# Engineering a Nanobody Against a Letharia CENP-V/GFA Domain

The target is a CENP-V/GFA domain-containing protein from Letharia, possibly a single domain of it: MPPPTTITGGCLCGAIRYELNLGGPSGWPPKTHTCQCTQCRKRSGALLTAWIDTAPSRLLWSSPAVPAKTASPADLPAFAEYSASPGRHRGFCATCGSPLTWRSEGSAGELEVATGSVDGEVLGGEAGAALGRASAGHYWCGNRIEGVTDLEAGRRFEAGEGSGEVGGGGRG

The starting binder is a nanobody: QVQLQESGGGLVQAGGSLRLSCAASGNISSNSIMGWYRQAPGKEREFVAGIHKSRTKYADSVKGRFTISRDNAKNTVYLQMNSLKPEDTAVYYCAAYDPAYKEAYWGQGTQVTVSS

In silico complex, binder last:
């Protein structure tokens, strides 16, 4: 199968949709990571969260009630952000609560998109394995729940990016 | 089955005010996202204001001048437009998205003309 050139997703209720443009076959698969920091857990309700590492310039957003796609999700009535830490923003659908994005003001060219917001048709196909792999690693493994959130292969980091790498637990 | 009907447009002098109304008929939930969009001649339709429950959002060009509100008992959304400028001249459209049915609705539009 040829690699996808776009990834579609959105919130549960459908008020927020996006297309992630991969920039051609060489952009597949995008880098992904997992996180189990306290903020990710409390914001999502999940023990382990998965993220696609991308850029705002690769996203076009829409809503059924908005006739044109937009580069800025802030133009969508349902899109909201919450800041648990200064300069960091967690985007979500204010209608249904779905987590969608994470961004830092210190890295304006970077954007993380919640992997679980990708459409089920994409996740259920051949692309799902690549999107679920943590090619950029597992973060905040100092918070790991032994035997529960530490079973996947890959590089592990004690805290965020740039923190000390911890021993690998991966098995084939 | 949902129909949206705008009213309240017209001609007004710069600095003046207008209040637009959008009445929804049919089965639209109180959890709907409703809003106002506008389209000036030769331009694309652009977001003006939106409301979901008590949460409101505004385009930067209208913040502080326009106020959106909603009367759920009447299924009606209002747009109070103050300090109007000639650049606010456009056809104003009411729109709604009902997440219970994943359906979007548009009104036919009402003309607002702001003369200098």
């Amino acid at each position: 199968m040829p690699p996808p050139t776009t990834i579609t997703g959105g919130c549960l209720c459908g008020a927020i949709r996006y297309e992630l443009n991969l920039g051609g076959p060489s952009g597949w698969p995008p880098k992904t990571h997992t996180c189990q920091c306290t903020q990710c857990r409390k914001r999502s309700g999940a023990l382990l969260t998965a993220w696609i590492d991308t850029a705002p310039s690769r996203l076009l957003w829409s809503s059924p009630a908005v006739p044109a796609k937009t580069a800025s999700p802030a133009d969508l009535p349902a899109f909201a952000e919450y800041s648990a830490s200064p300069g960091r923003h967690r985007g979500f659908c204010a209608t249904c609560g779905s987590p969608l994005t994470w961004r830092s003001e210190g890295s304006a060219g970077e954007l993380e998109v919640a992997t679980g917001s990708v459409d089920g048709e994409v996740l259920g196909g051949e692309a799902g394995a690549a999107l679920g792999r943590a090619s950029a690693g597992h973060y905040w493994c100092g918070n790991r729940i032994e035997g529960v959130t530490d079973l996947e292969a890959g590089r592990r980091f004690e805290a965020g990016e740039g923190s000390g790498e911890v021993g690998g637990g991966g098995r084939g | 089955q949902v129909q949206l009907q705008e009213s309240g447009g017209g001609l007004v002098q710069a600095g003046g005010s207008l209040r637009l109304s959008c009445a929804a008929s049919g089965n639209i939930s109180s959890n709907s996202i409703m809003g106002w969009y506008r389209q000036a001649p030769g331009k694309e339709r652009e977001f003006v204001a939106g409301i979901h429950k008590s949460r409101t959002k505004y385009a930067d060009s209208v913040k502080g001048r326009f106020t959106i509100s909603r009367d759920n008992a009447k299924n009606t959304v209002y747009l109070q437009m103050n300090s109007l400028k000639p650049e606010d001249t456009a056809v104003y459209y009411c729109a709604a998205y009902d997440p219970a049915y994943k359906e979007a609705y548009w009104g036919q539009g009402t003309q607002v003309t702001v003369s200098s």

Residues are numbered sequentially along each chain, not by an antibody scheme. All structures and outcomes here are computed predictions, untested by experiment.

The site consists mostly of target loops, around Cys13–Ala15, Pro64–Pro67, Ala74–Phe79 and Ala94–Thr95, which offer small side chains, proline rings and exposed backbone. The binder's Tyr97 hydrogen-bonds to the backbone of target Cys13 and rests against Gly14, Ala15 and Pro64. Its Lys57 hydrogen-bonds to the backbone of target Ala74, Leu76 and Phe79. Each variant is made from, and compared with, the incumbent, the best design so far.

Variant 1. With N31F+H52Y+A100S, the modelled complex seems more loosely bound. In the incumbent, Asn31 of CDR1 grazes target Thr95, His52 of CDR2 rests on it, and Ala100 of CDR3 makes no lasting contact. The variant has no reliable pose. Two larger rings may crowd Thr95, but the swaps cannot be judged separately.

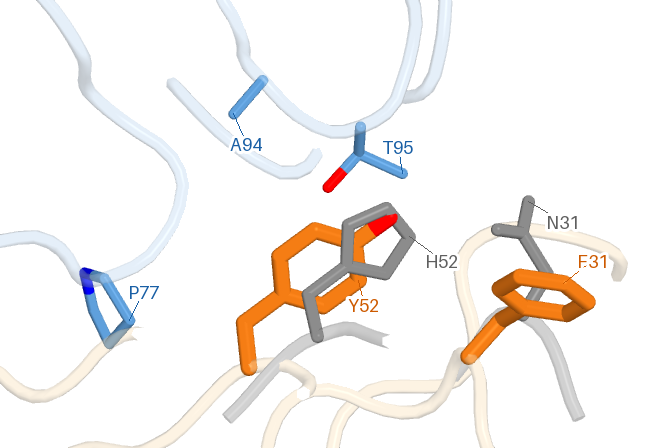
H52Y and N31F near target Pro77, Ala94 and Thr95, with old side chains gray, new ones orange and target residues blue. In every panel, a dashed line is a polar contact in that particular model; only those that persist from model to model count as bonds in the text.

Variant 2. Against the target, H52L makes for an essentially unchanged binder in the prediction. Leucine keeps the histidine's contact with target Thr95 and adds Ala78 and Ala94. An aliphatic side chain plausibly suits these methyl groups, but the extra contacts bring no clear gain, so the incumbent stays.

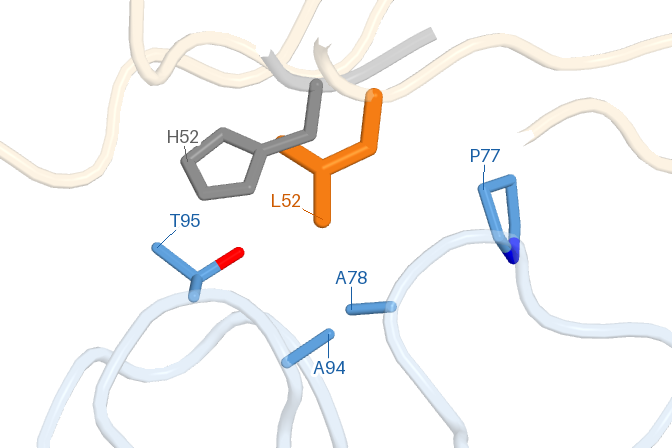
H52L beside target Ala78, Ala94 and Thr95.

Variant 3. After I33Y, the predicted affinity for the target is lower. Ile33, in CDR1, lies against target Pro77 and Thr95, whereas the tyrosine variant cannot be placed with confidence. The longer side chain may lack room among its present neighbors.

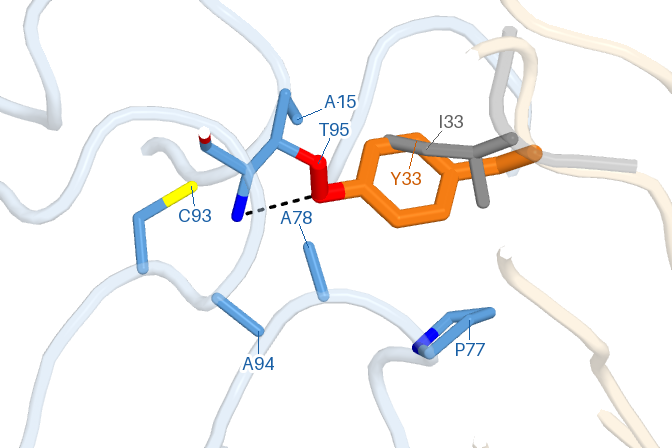
I33Y with target Ala15, Pro77 and Thr95.

Variant 4. With I33Q+R55L+Y97L, the computed complex seems more loosely bound, and its arrangement is uncertain. Glutamine brings a polar amide to the contact with target Pro77 and Thr95, and leucine replaces the CDR2 arginine that touches target Ala94. Leu97, in CDR3, cannot reproduce the tyrosine's hydrogen bond. Any of these could contribute.

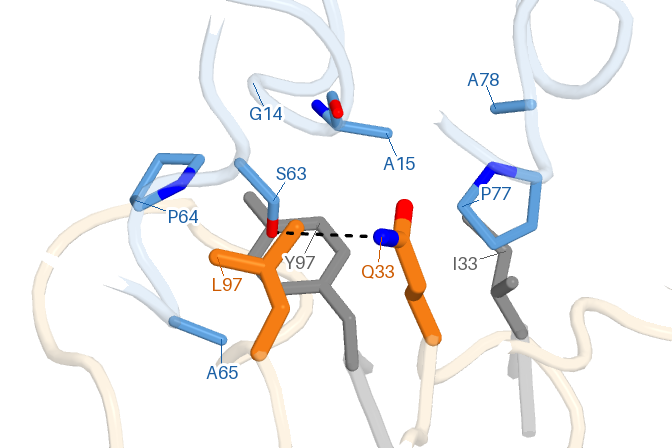
Y97L and I33Q near target Gly14, Ala15, Pro64 and Pro77.

Variant 5. Against the target, I33V+H52Y+K102R is predicted to make a worse binder. The swaps shrink one side chain touching target Thr95, enlarge another, and alter the CDR3 lysine lying on target Cys13. Each looks conservative, yet together they leave no dependable pose.

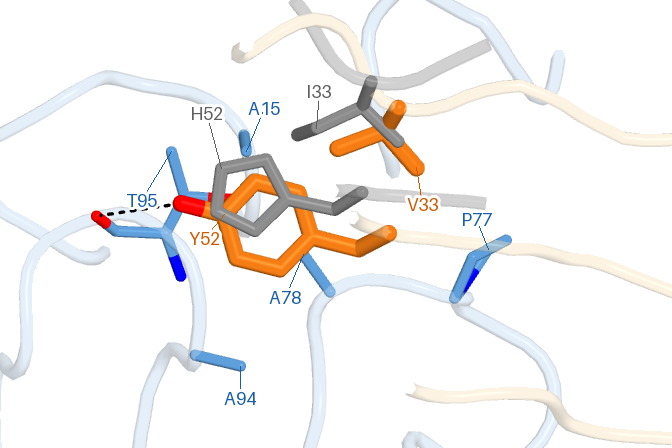
H52Y and I33V near target Pro77, Ala94 and Thr95.

Variant 6. After P99D, the expected affinity is lower, and the model finds no convincing placement. Pro99, in CDR3, sits against target Cys13 and Thr95. Aspartate probably suffers both from putting a charge on this largely nonpolar patch and from freeing a loop that proline stiffens.

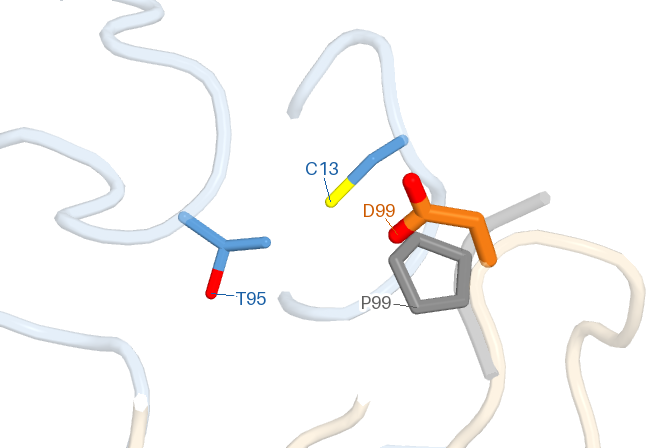
P99D overlaid on the incumbent's pose, with target Cys13 and Thr95.

Variant 7. With N31S, the predicted complex seems more loosely bound and has no settled geometry. Asn31 only brushes target Thr95, so the contacts do not explain this loss.

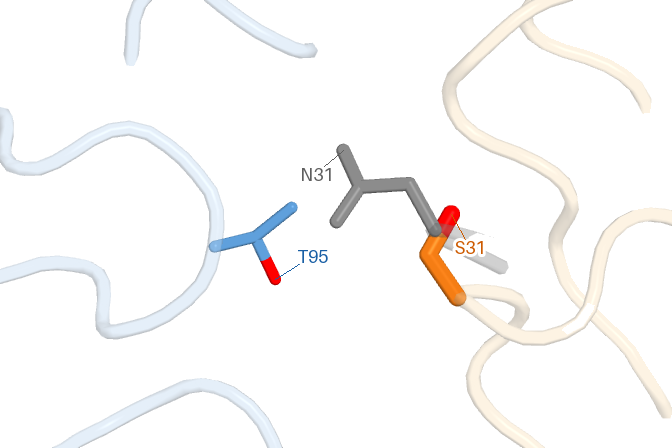
N31S beside target Thr95.

Variant 8. Against the target, G50S makes for a better binder in the model. Gly50, in CDR2, has no persistent contact, but serine reaches target Pro77. Elsewhere, binder Trp106 gains a contact with target Val66, while binder Pro99 loses Thr95. The small side chain probably fills a gap beside the proline ring. G50S is carried forward in the new incumbent.

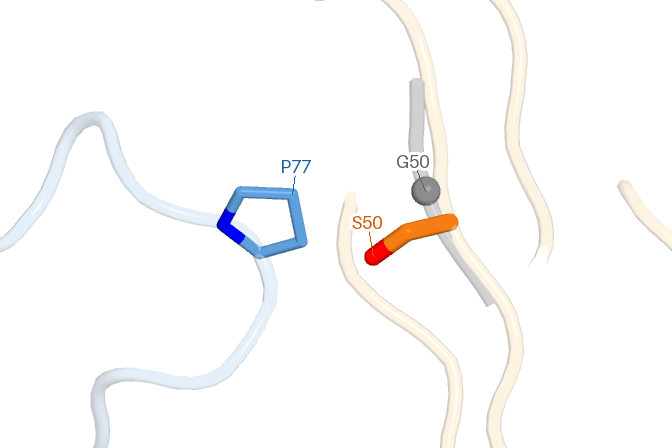
G50S beside target Pro77.

Variant 9. After K57V+A95L+Y97H, the computed affinity is much lower, with no trustworthy pose. Valine cannot make the backbone hydrogen bonds of Lys57 in CDR2, and histidine is shorter than the tyrosine that reaches target Cys13. Leucine adds bulk where binder Ala95 skims target Ala65. Disturbing both polar anchors together is a likely cause.

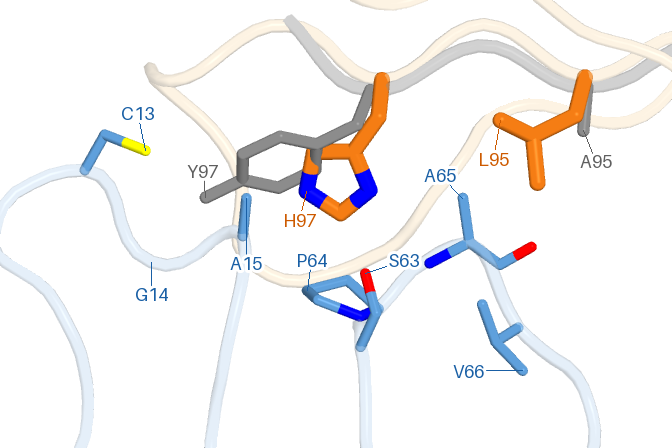
Y97H and A95L overlaid on the incumbent's pose, with target Cys13, Pro64 and Ala65.

Variant 10. With I33Y, now alongside Ser50, the modelled complex seems far more loosely bound. In this incumbent Ile33 touches only target Thr95, and tyrosine again leaves the pose unresolved. Ser50 alone evidently does not accommodate the ring.

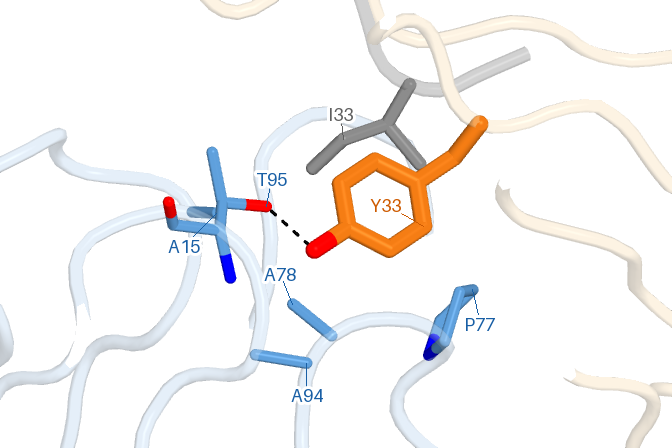
I33Y with target Ala15, Pro77 and Thr95.

Variant 11. Against the target, I33V is expected to make a much worse binder, with no secure placement. Valine is just one carbon smaller and may fall short of target Thr95. Shrinking the side chain serves this incumbent no better than enlarging it.

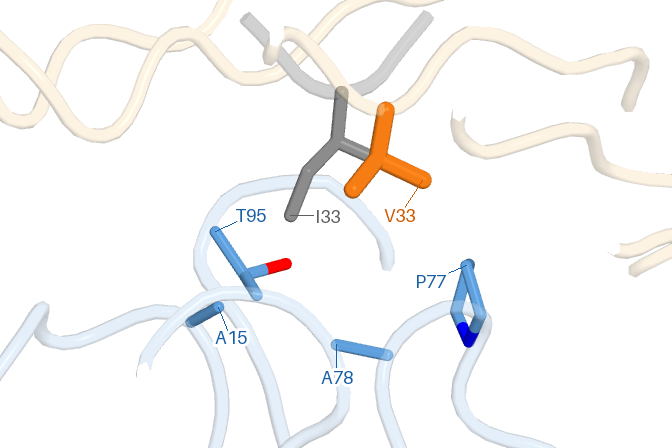
I33V near target Pro77 and Thr95.

Variant 12. After H52Y, the predicted affinity is much lower, and no clear pose emerges. This isolates a swap shared by variants 1 and 5. The space by target Thr95, which accepts histidine or leucine, may be too tight for tyrosine.

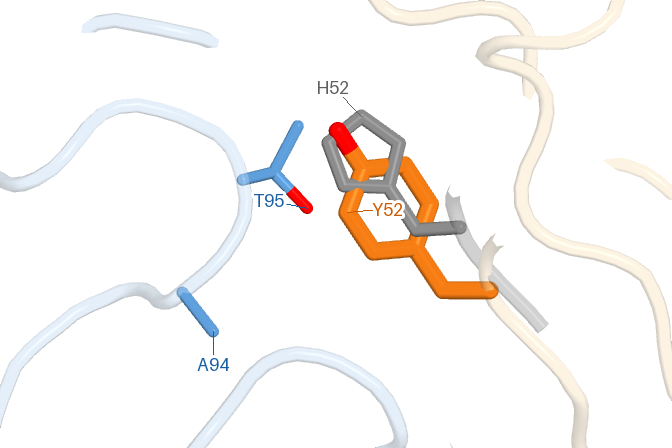
H52Y beside target Ala94 and Thr95.

Variant 13. With N31S+I33Y+H52L, the computed complex seems far more tightly bound. Tyr33 gives up the isoleucine's contact with target Thr95, lies against Ala15 and Pro77, and hydrogen-bonds to the backbone of Pro64. Leu52 touches target Ala78 where histidine touched Thr95, which Ser31 now grazes. Binder Tyr37, Lys57 and Pro99 gain contacts with target Pro67, Leu76 and Thr95 respectively, while binder Phe47 loses Pro77 and Trp106 loses Val66.

None of these swaps helps when tried singly. Leu52 may give the tyrosine room to bridge several target loops, but no variant isolates that pairing. All three swaps join Ser50 in the new incumbent.

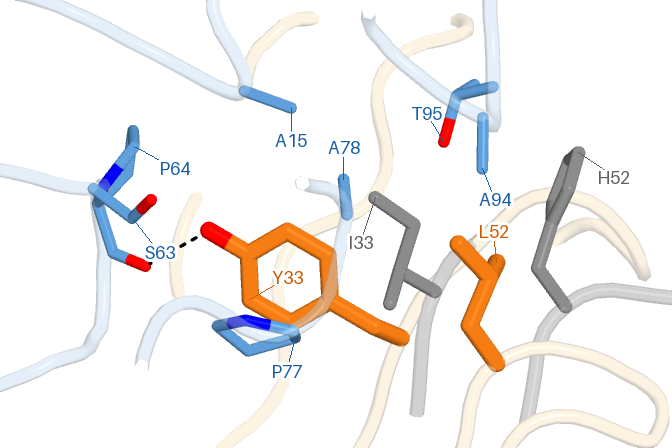
I33Y and H52L with target Ala15, Pro64, Pro77 and Ala78.

Variant 14. Against the target, K53G+D98E+K102R makes for a much worse binder in the prediction. Binder positions 53 and 98 make no stable contact before or after. Arg102 retains target Cys13 and adds a hydrogen bond to the backbone of Leu12, but the pose shifts. Altered loop shapes may outweigh the new bond.

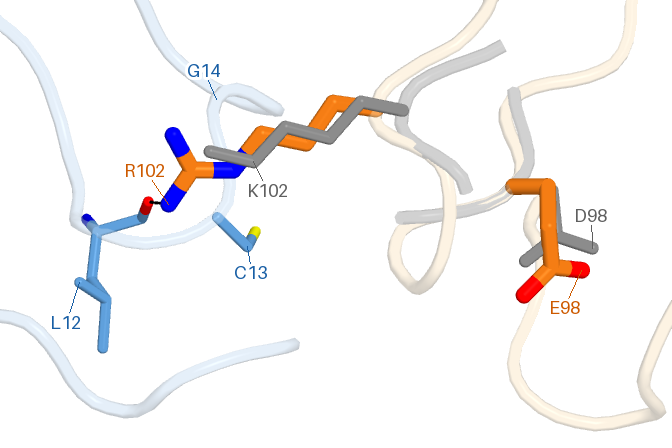
K102R and D98E near target Leu12, Cys13 and Gly14.

Variant 15. After L52T+Y97I+P99A, the modelled affinity is much lower, and the binder's position is uncertain. Threonine shortens the side chain touching target Ala78, isoleucine cannot hydrogen-bond to Cys13 as tyrosine does, and alanine removes the ring resting on Cys13 and Thr95. These losses may compound one another.

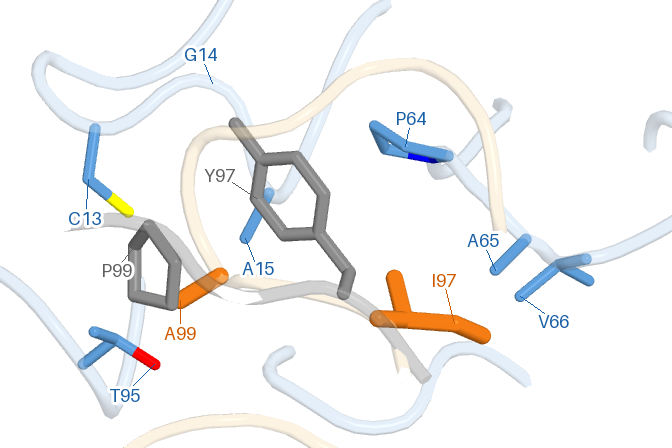
Y97I and P99A overlaid on the incumbent's pose, with target Cys13, Pro64 and Thr95.

Variant 16. With Y33I+L52H+A104M, the predicted complex seems far more loosely bound and lacks a reliable pose. The two reversions remove Tyr33's bond to target Pro64 and Leu52's contact with Ala78. Methionine also adds bulk where Ala104, in CDR3, meets target Ala65. The result fits a role for the Tyr33–Leu52 pair, although methionine may share the blame.

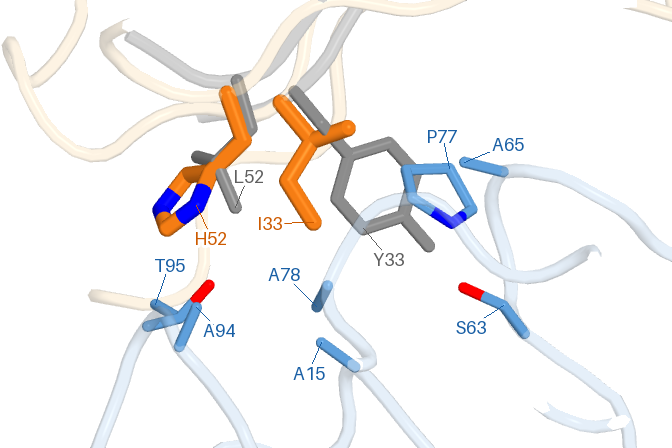
Y33I and L52H near target Ala15, Pro77, Ala78 and Thr95.

Variant 17. Against the target, Y97E is predicted to make a much worse binder, which cannot be confidently placed. Glutamate has no ring to cover target Gly14, Ala15 and Pro64, and its carboxylate cannot donate a hydrogen bond as the tyrosine hydroxyl can. This single swap supports Tyr97's role as an anchor.

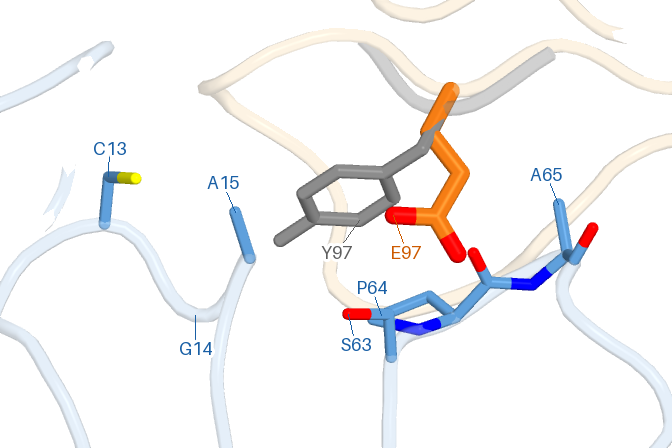
Y97E overlaid on the incumbent's pose, with target Cys13, Gly14, Ala15 and Pro64.

Variant 18. After S31D+L52F+P99T, the expected affinity is much lower, with no well-defined pose. Aspartate introduces charge near target Thr95, phenylalanine enlarges the side chain against Ala78, and threonine replaces the proline on Cys13 and Thr95. The loss echoes H52Y and P99D, but cannot be assigned to one swap.

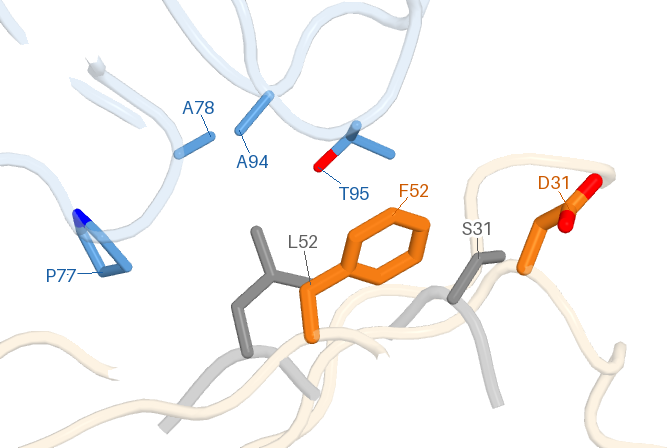
L52F and S31D near target Ala78, Ala94 and Thr95.

The best design overall is variant 13, carrying N31S+I33Y+G50S+H52L. It has a confidently modelled interface and is predicted to bind far better than the start.

Its sequence is: QVQLQESGGGLVQAGGSLRLSCAASGNISSSSYMGWYRQAPGKEREFVASILKSRTKYADSVKGRFTISRDNAKNTVYLQMNSLKPEDTAVYYCAAYDPAYKEAYWGQGTQVTVSS

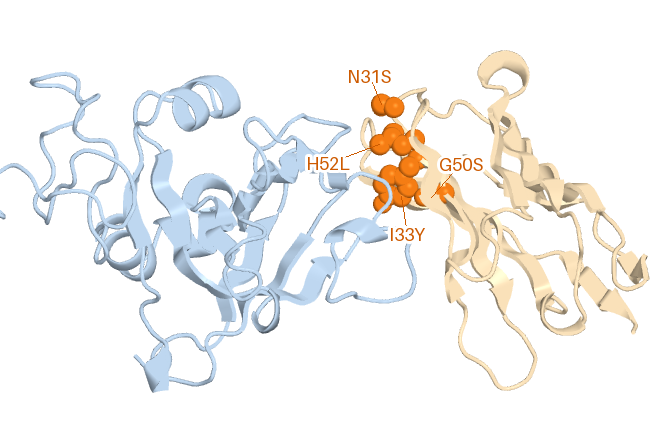
The final complex, with the target pale blue, the binder pale orange and side chains that differ from the start as orange spheres.

For this target, the predictions favor a binder that hydrogen-bonds to exposed backbone and fits closely around prolines and alanines. Binder Tyr97 bonds to target Cys13, Tyr33 to Pro64, framework Tyr37 to Ala65, and Lys57 to Ala74, Leu76 and Phe79. Around these anchors, the favored side chains are a small serine at 50 against target Pro77, leucine at 52 against Ala78, and proline at 99 against Cys13 and Thr95. The binder's framework Trp106 and Arg45 and its compact Ala95 and Ala104 cover the target's Ala65–Pro67 loop, though their individual contributions are untested.

The predictions disfavor replacing Tyr97 or Pro99, especially with an acidic residue, and placing tyrosine or possibly phenylalanine at 52. They also disfavor introducing Tyr33 by itself: it is preferred only in the company of Ser31, Ser50 and Leu52, so these positions are best chosen together.